# Nanobody mutations at a helical surface of a Pseudomonas AraC family regulator

The nanobody covers a patch of helices and adjoining loops on a Pseudomonas AraC family transcriptional regulator, where exposed hydrophobic side chains lie among histidines, lysines and arginines. All structures and outcomes here are computational predictions, not laboratory measurements.

Target sequence: MENEHQDSAQRSAPAVTGGLAPWRLELVKQQILTDLSKKISVPELAQSCALSRSHFSRAFKRSTGMSPQDWIRHQRIAQAQQLIQHSSLTLTQISAECGFFDQAHFSHMFTKTAGTNPAIWRFQALAAVVA

Starting nanobody: QVQLQESGGGLVQAGGSLRLSCAASGNTSIIDYMGWYRQAPGKEREFVAGISGSSTNSADSVKGRFTISRDNAKNTVYLQMNSLKPEDTAVYYCAAWSEYLQRAYWGQGTQVTVSS

Numbering is sequential along each chain and follows no antibody scheme. Each mutant is made from, and compared with, the current lead, initially the starting nanobody.

## p.Trp97Arg/p.Tyr100Leu

In CDR3, Trp97 rests against target Phe101 and His105, while Tyr100 covers target Val42 and Pro43 and pairs its backbone with that of Val42. The mutations are predicted to be very harmful. No reliable binding pose emerges, possibly because two aromatic packing surfaces disappear together.

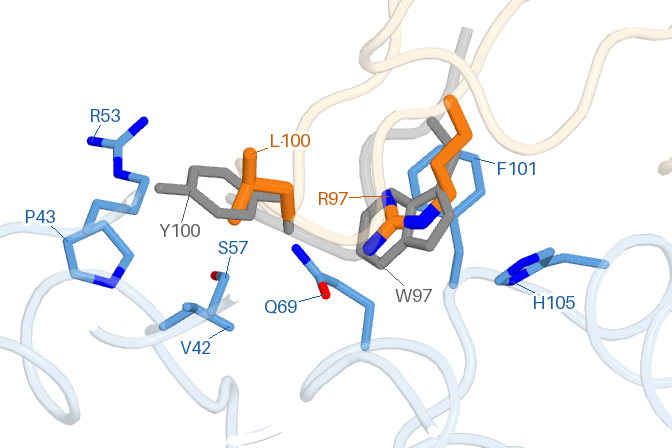
Close-up of p.Trp97Arg/p.Tyr100Leu, with old side chains gray, new ones orange, and target residues including Val42, Pro43 and Phe101 blue. Each close-up shows one of several predicted models, with close polar atoms joined by dashes; the discussion ignores those that don't recur across predictions.

## p.Ser52Asn/p.Leu101Asn

Ser52 in CDR2 touches target Met109 and hydrogen-bonds to target Lys112; Leu101 in CDR3 meets target Pro43. This pair is predicted to be severely harmful. The nanobody's placement becomes uncertain, perhaps because polar asparagine is a poor partner for the proline ring.

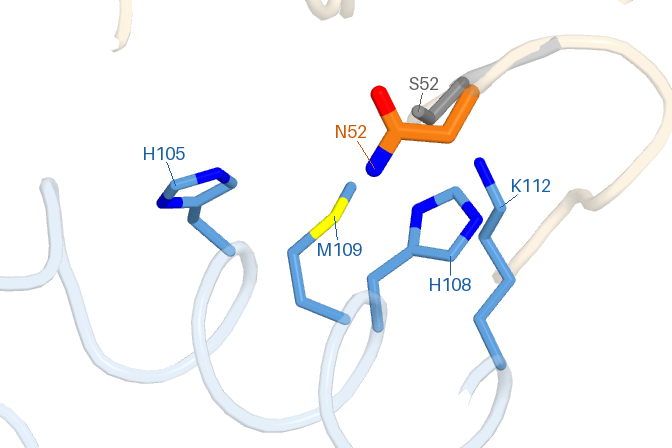
The p.Ser52Asn mutation, overlaid on the earlier pose near target Met109 and Lys112.

## p.Thr56Glu/p.Tyr100Gln

Thr56 in CDR2 only grazes target His108, whereas Tyr100 lies against target Val42 and Pro43. The predicted effect is very harmful, leaving no dependable complex. Losing the tyrosine ring seems the likelier cause, although neither mutation is tested alone.

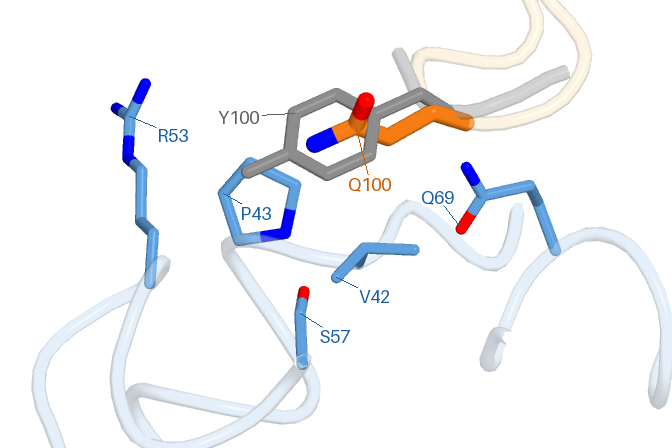
The p.Tyr100Gln mutation, overlaid on the earlier pose beside target Val42 and Pro43.

## p.Glu99Asp/p.Tyr100Gly

This mutant shortens CDR3 Glu99, which contacts target Gln69, and strips away the Tyr100 ring that covers target Val42 and Pro43. It is predicted to be strongly harmful. No convincing pose remains; glycine plausibly sacrifices packing and loosens the loop.

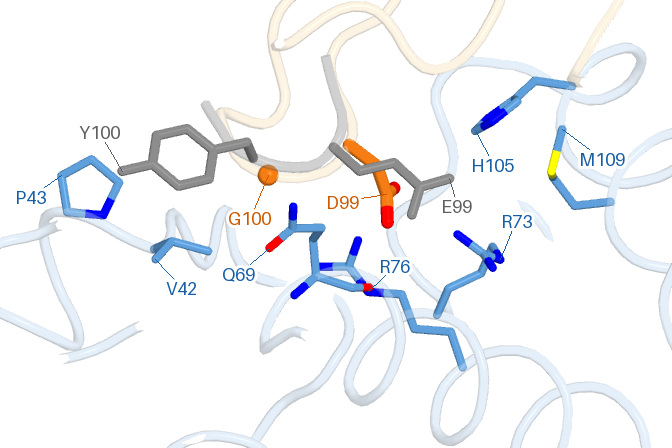
The p.Glu99Asp/p.Tyr100Gly pair, overlaid on the earlier pose with target Val42, Pro43 and Gln69.

## p.Ser52Glu/p.Leu101Tyr

Binder Ser52 contacts target Met109 and Lys112, and binder Leu101 contacts target Pro43. The replacements are predicted to be helpful, and this mutant becomes the current lead. Glu52 forms salt bridges with target Arg73 and Lys112 while still touching Met109. Tyr101 keeps the proline contact and hydrogen-bonds to target Arg53. Charge pairing, the added ring or extra packing elsewhere could each contribute.

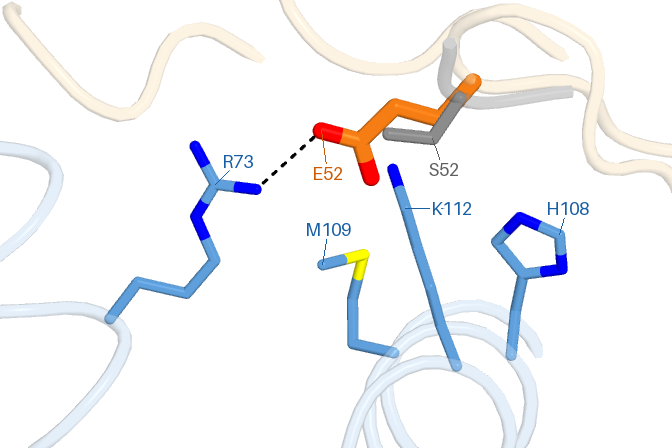
The p.Ser52Glu mutation with target Arg73, Met109 and Lys112.

## p.Tyr33Ser/p.Thr56Leu

Tyr33 in CDR1 leans on target His105 and His108, and binder Thr56 brushes the latter. Mutating both is predicted to be very harmful. The complex cannot be modelled reliably, perhaps because serine is too small to span the histidines.

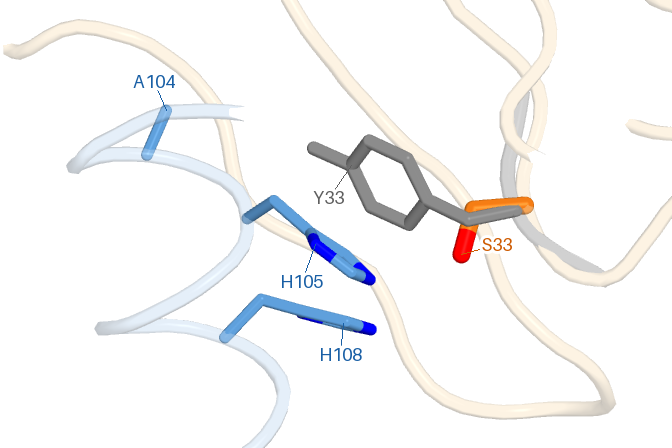
The p.Tyr33Ser mutation, overlaid on the earlier pose near target His105 and His108.

## p.Thr56Gln/p.Trp97Leu

Binder Thr56 lies at the edge of target His108, while Trp97 sits among target Lys39, Phe101 and His105. A strongly harmful effect is predicted, with no trustworthy pose. Leucine probably cannot fill the space occupied by the broad indole ring.

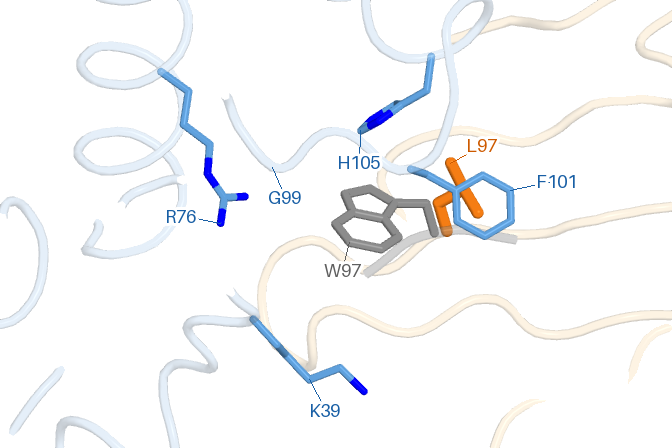
The p.Trp97Leu mutation with target Lys39, Phe101 and His105.

## p.Gly50Thr/p.Glu52Ser

In CDR2, Gly50 has no consistent target contact, and Glu52 pairs with target Arg73 and Lys112. The combination is predicted to be helpful and is carried forward. Thr50 and Ser52 both touch target His108 and hydrogen-bond to target His108 and Lys112, respectively. Binder Tyr33 gains a hydrogen bond to the target His105 backbone, while binder Asn57 loses its bond to His108. A closer fit around the histidines may outweigh the lost salt bridges.

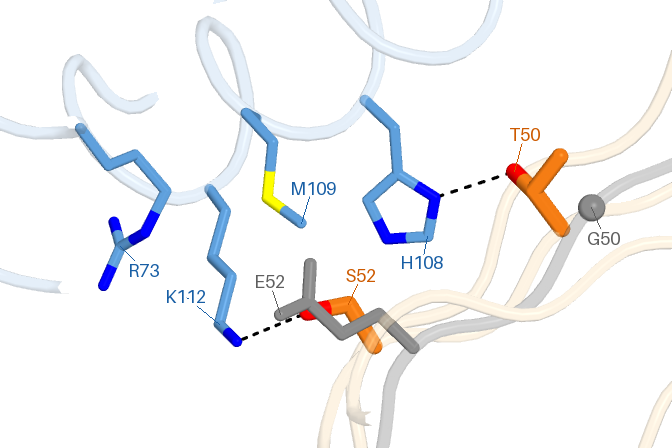
The p.Gly50Thr/p.Glu52Ser pair with target Arg73, His108 and Lys112.

## p.Tyr33Ser/p.Ile51Tyr

Binder Tyr33 now contacts target Phe101, His105, His108 and Met109; CDR2 Ile51 scarcely reaches His108. These mutations are predicted to be very harmful. The nanobody adopts a different pose, with Ser33 against target Phe123, suggesting that the tyrosine helps anchor the original site.

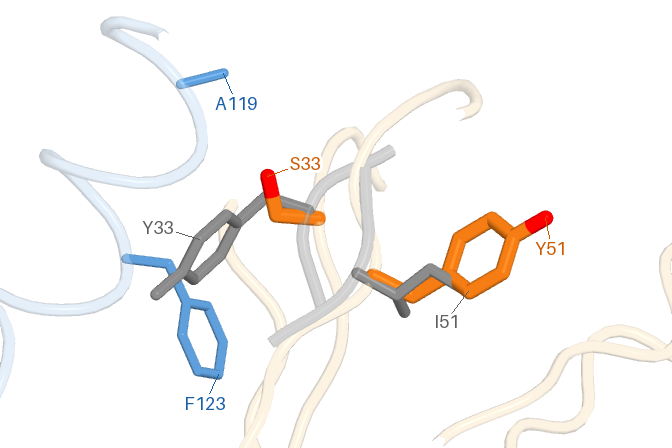
The p.Tyr33Ser/p.Ile51Tyr pair near target Ala119 and Phe123, with the old binder overlaid on the new pose.

## p.Ile51Tyr/p.Tyr101Trp

Binder Ile51 skims target His108, and Tyr101 rests on target Pro43. Enlarging both is predicted to be severely harmful. No credible pose results; crowding is possible at either site, but the contacts do not establish a cause.

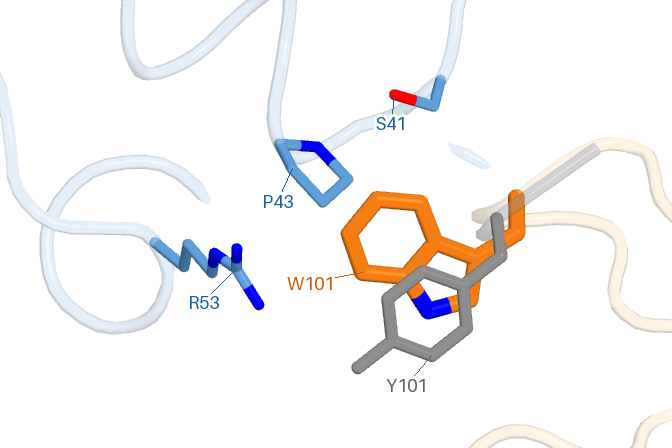
The p.Tyr101Trp mutation, overlaid on the earlier pose beside target Pro43 and Arg53.

## p.Thr50Glu/p.Ala104Gln

Binder Thr50 hydrogen-bonds to target His108, and Ala104 in CDR3 touches target Phe101. The predicted outcome is very harmful. The binding arrangement is unresolved, perhaps because long polar side chains fit poorly at these close contacts.

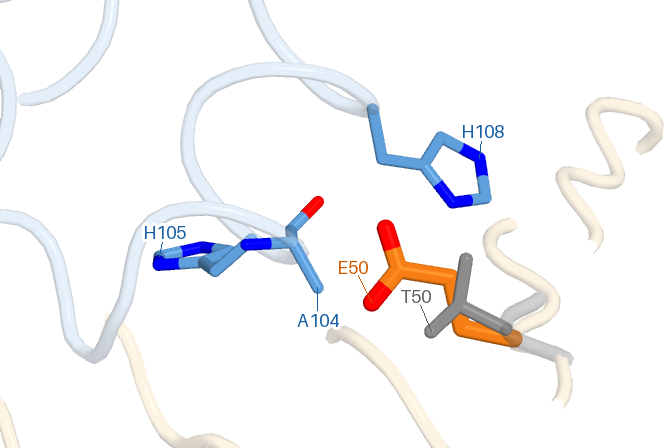
The p.Thr50Glu mutation, overlaid on the earlier pose near target His105 and His108.

## p.Ile30Ser/p.Ala104Pro

Ile30 in CDR1 lacks a stable target contact, while binder Ala104 meets target Phe101. This pair is predicted to be helpful and joins the current lead. Pro104 retains the phenylalanine contact, and Ser30 just reaches target Gln69. Binder Tyr33 gains a hydrogen bond to target Asp102, although some CDR2 contacts lapse. Proline may stiffen CDR3 favorably, but its contribution is not isolated.

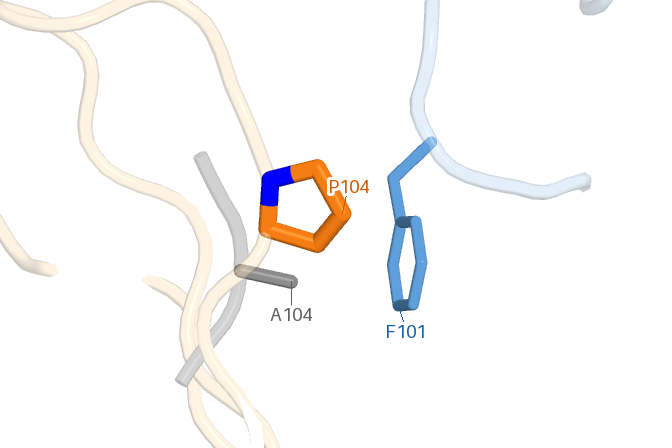
The p.Ala104Pro mutation beside target Phe101.

## p.Glu99His/p.Pro104Phe

Binder Glu99 touches target Gln69, and Pro104 lies against target Phe101. Replacing them is predicted to be strongly harmful. No reliable pose is found, possibly because phenylalanine crowds the site or because an acidic group is lost near target arginines.

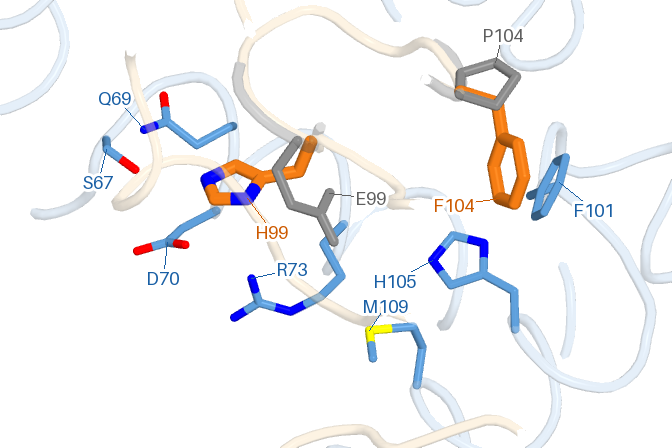
The p.Glu99His/p.Pro104Phe pair, overlaid on the earlier pose with target Gln69, Arg73 and Phe101.

## p.Ile51Ala/p.Tyr101Met

Binder Ile51 makes marginal contact with target His108, while Tyr101 covers target Pro43. The mutations are predicted to be very harmful, leaving the orientation uncertain. Alanine may weaken internal support for CDR2, or flexible methionine may cover the proline less well.

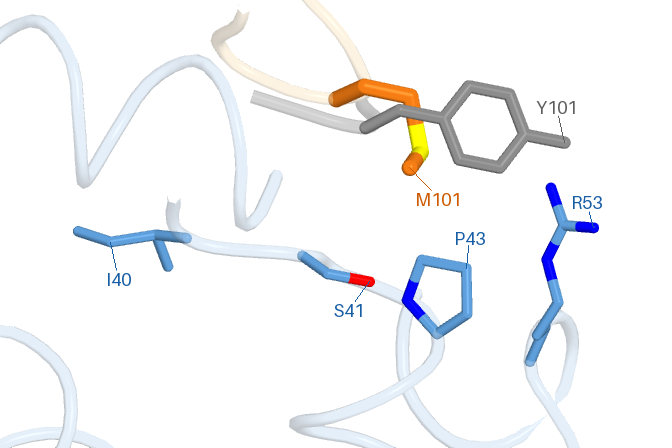
The p.Tyr101Met mutation with target Ser41, Pro43 and Arg53.

## p.Thr50Gly/p.Tyr101Leu

Starting residues return in place of binder Thr50, hydrogen-bonded to target His108, and Tyr101, which touches target Pro43. This is predicted to be severely harmful, with no well-defined complex. Since the starting nanobody accommodates both residues, their effect probably depends on the surrounding sequence.

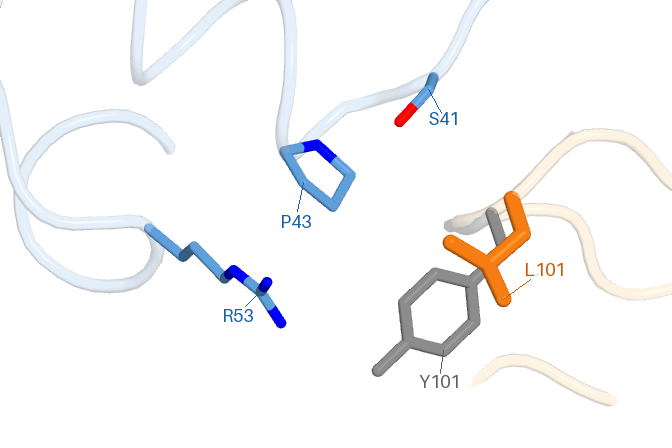
The p.Tyr101Leu mutation with target Ser41, Pro43 and Arg53.

## p.Asn57Leu/p.Glu99Asp

Asn57 in CDR2 now only brushes target Ala104 and His108, and binder Glu99 contacts target Gln69. The predicted effect is helpful, making this mutant the current lead. Leu57 packs against target Ala104 and His108, while Asp99 keeps the glutamine contact and adds a salt bridge to target Arg73. Fuller hydrophobic contact and a better-placed carboxylate may both matter.

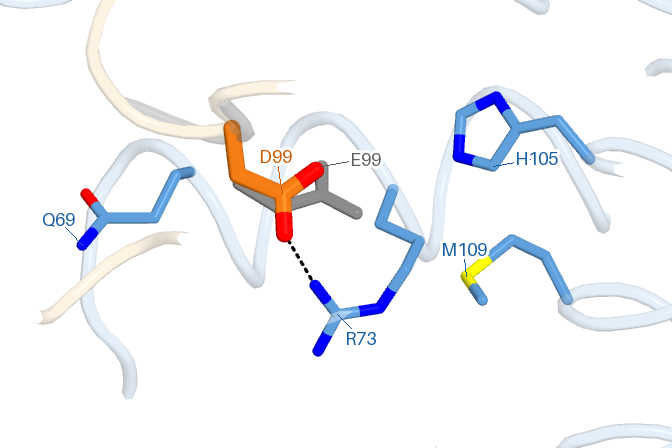
The p.Glu99Asp mutation with target Gln69 and Arg73.

## p.Ser52Leu/p.Gln102Trp

Binder Ser52 touches target His108 and hydrogen-bonds to target Lys112. Gln102 in CDR3 lies along target Lys39, Ile40 and Ser41 and hydrogen-bonds to target Arg76. These mutations are predicted to be very harmful. No dependable pose survives, plausibly because bulky hydrophobic groups displace hydrogen-bond partners of basic residues.

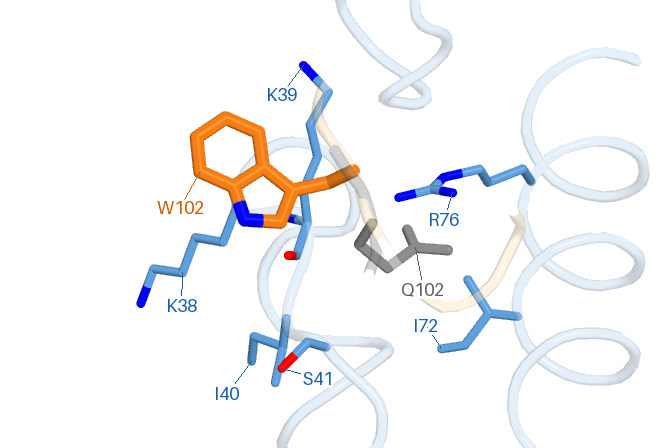
The p.Gln102Trp mutation, overlaid on the earlier pose near target Lys39, Ile40, Ser41 and Arg76.

## The resulting nanobody

The best design carries p.Ile30Ser/p.Gly50Thr/p.Asn57Leu/p.Glu99Asp/p.Leu101Tyr/p.Ala104Pro. It is predicted to be far better than the starting nanobody, and its interface is modelled with confidence.

Final sequence: QVQLQESGGGLVQAGGSLRLSCAASGNTSSIDYMGWYRQAPGKEREFVATISGSSTLSADSVKGRFTISRDNAKNTVYLQMNSLKPEDTAVYYCAAWSDYYQRPYWGQGTQVTVSS

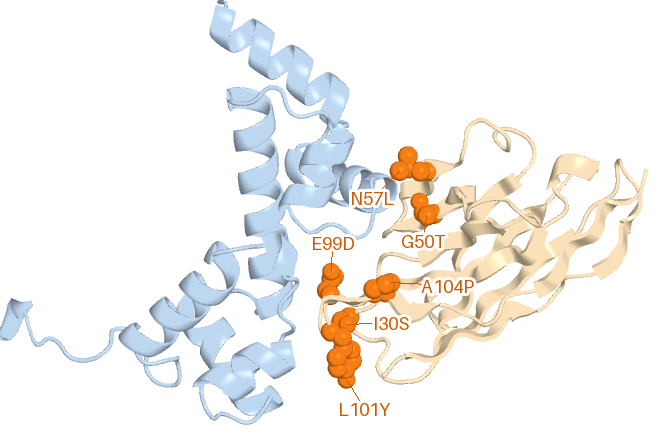
The final complex, with the target pale blue, the binder pale orange, and side chains differing from the start as orange spheres.

## What this target wants from a binder

The predictions favor an aromatic core. Binder Tyr33 and Trp97 cover target Phe101 and His105, with framework Tyr37 and Trp106 also meeting the phenylalanine. Binder Tyr100 and Tyr101 cover the patch around target Pro43.

Around this core, they favor compact polar binder residues: Thr50 and Ser52 facing target His108 and Lys112, Asp99 facing target Arg73, and Gln102 facing target Arg76. Binder Leu57 and Pro104 supply modest hydrophobic contacts.

The predictions disfavor mutants that remove the rings at binder positions 33, 97 or 100, replace Ile51 or Tyr101, or place large side chains at 50, 102 or 104. Because every mutant changes two residues, these preferences for individual positions remain inferences.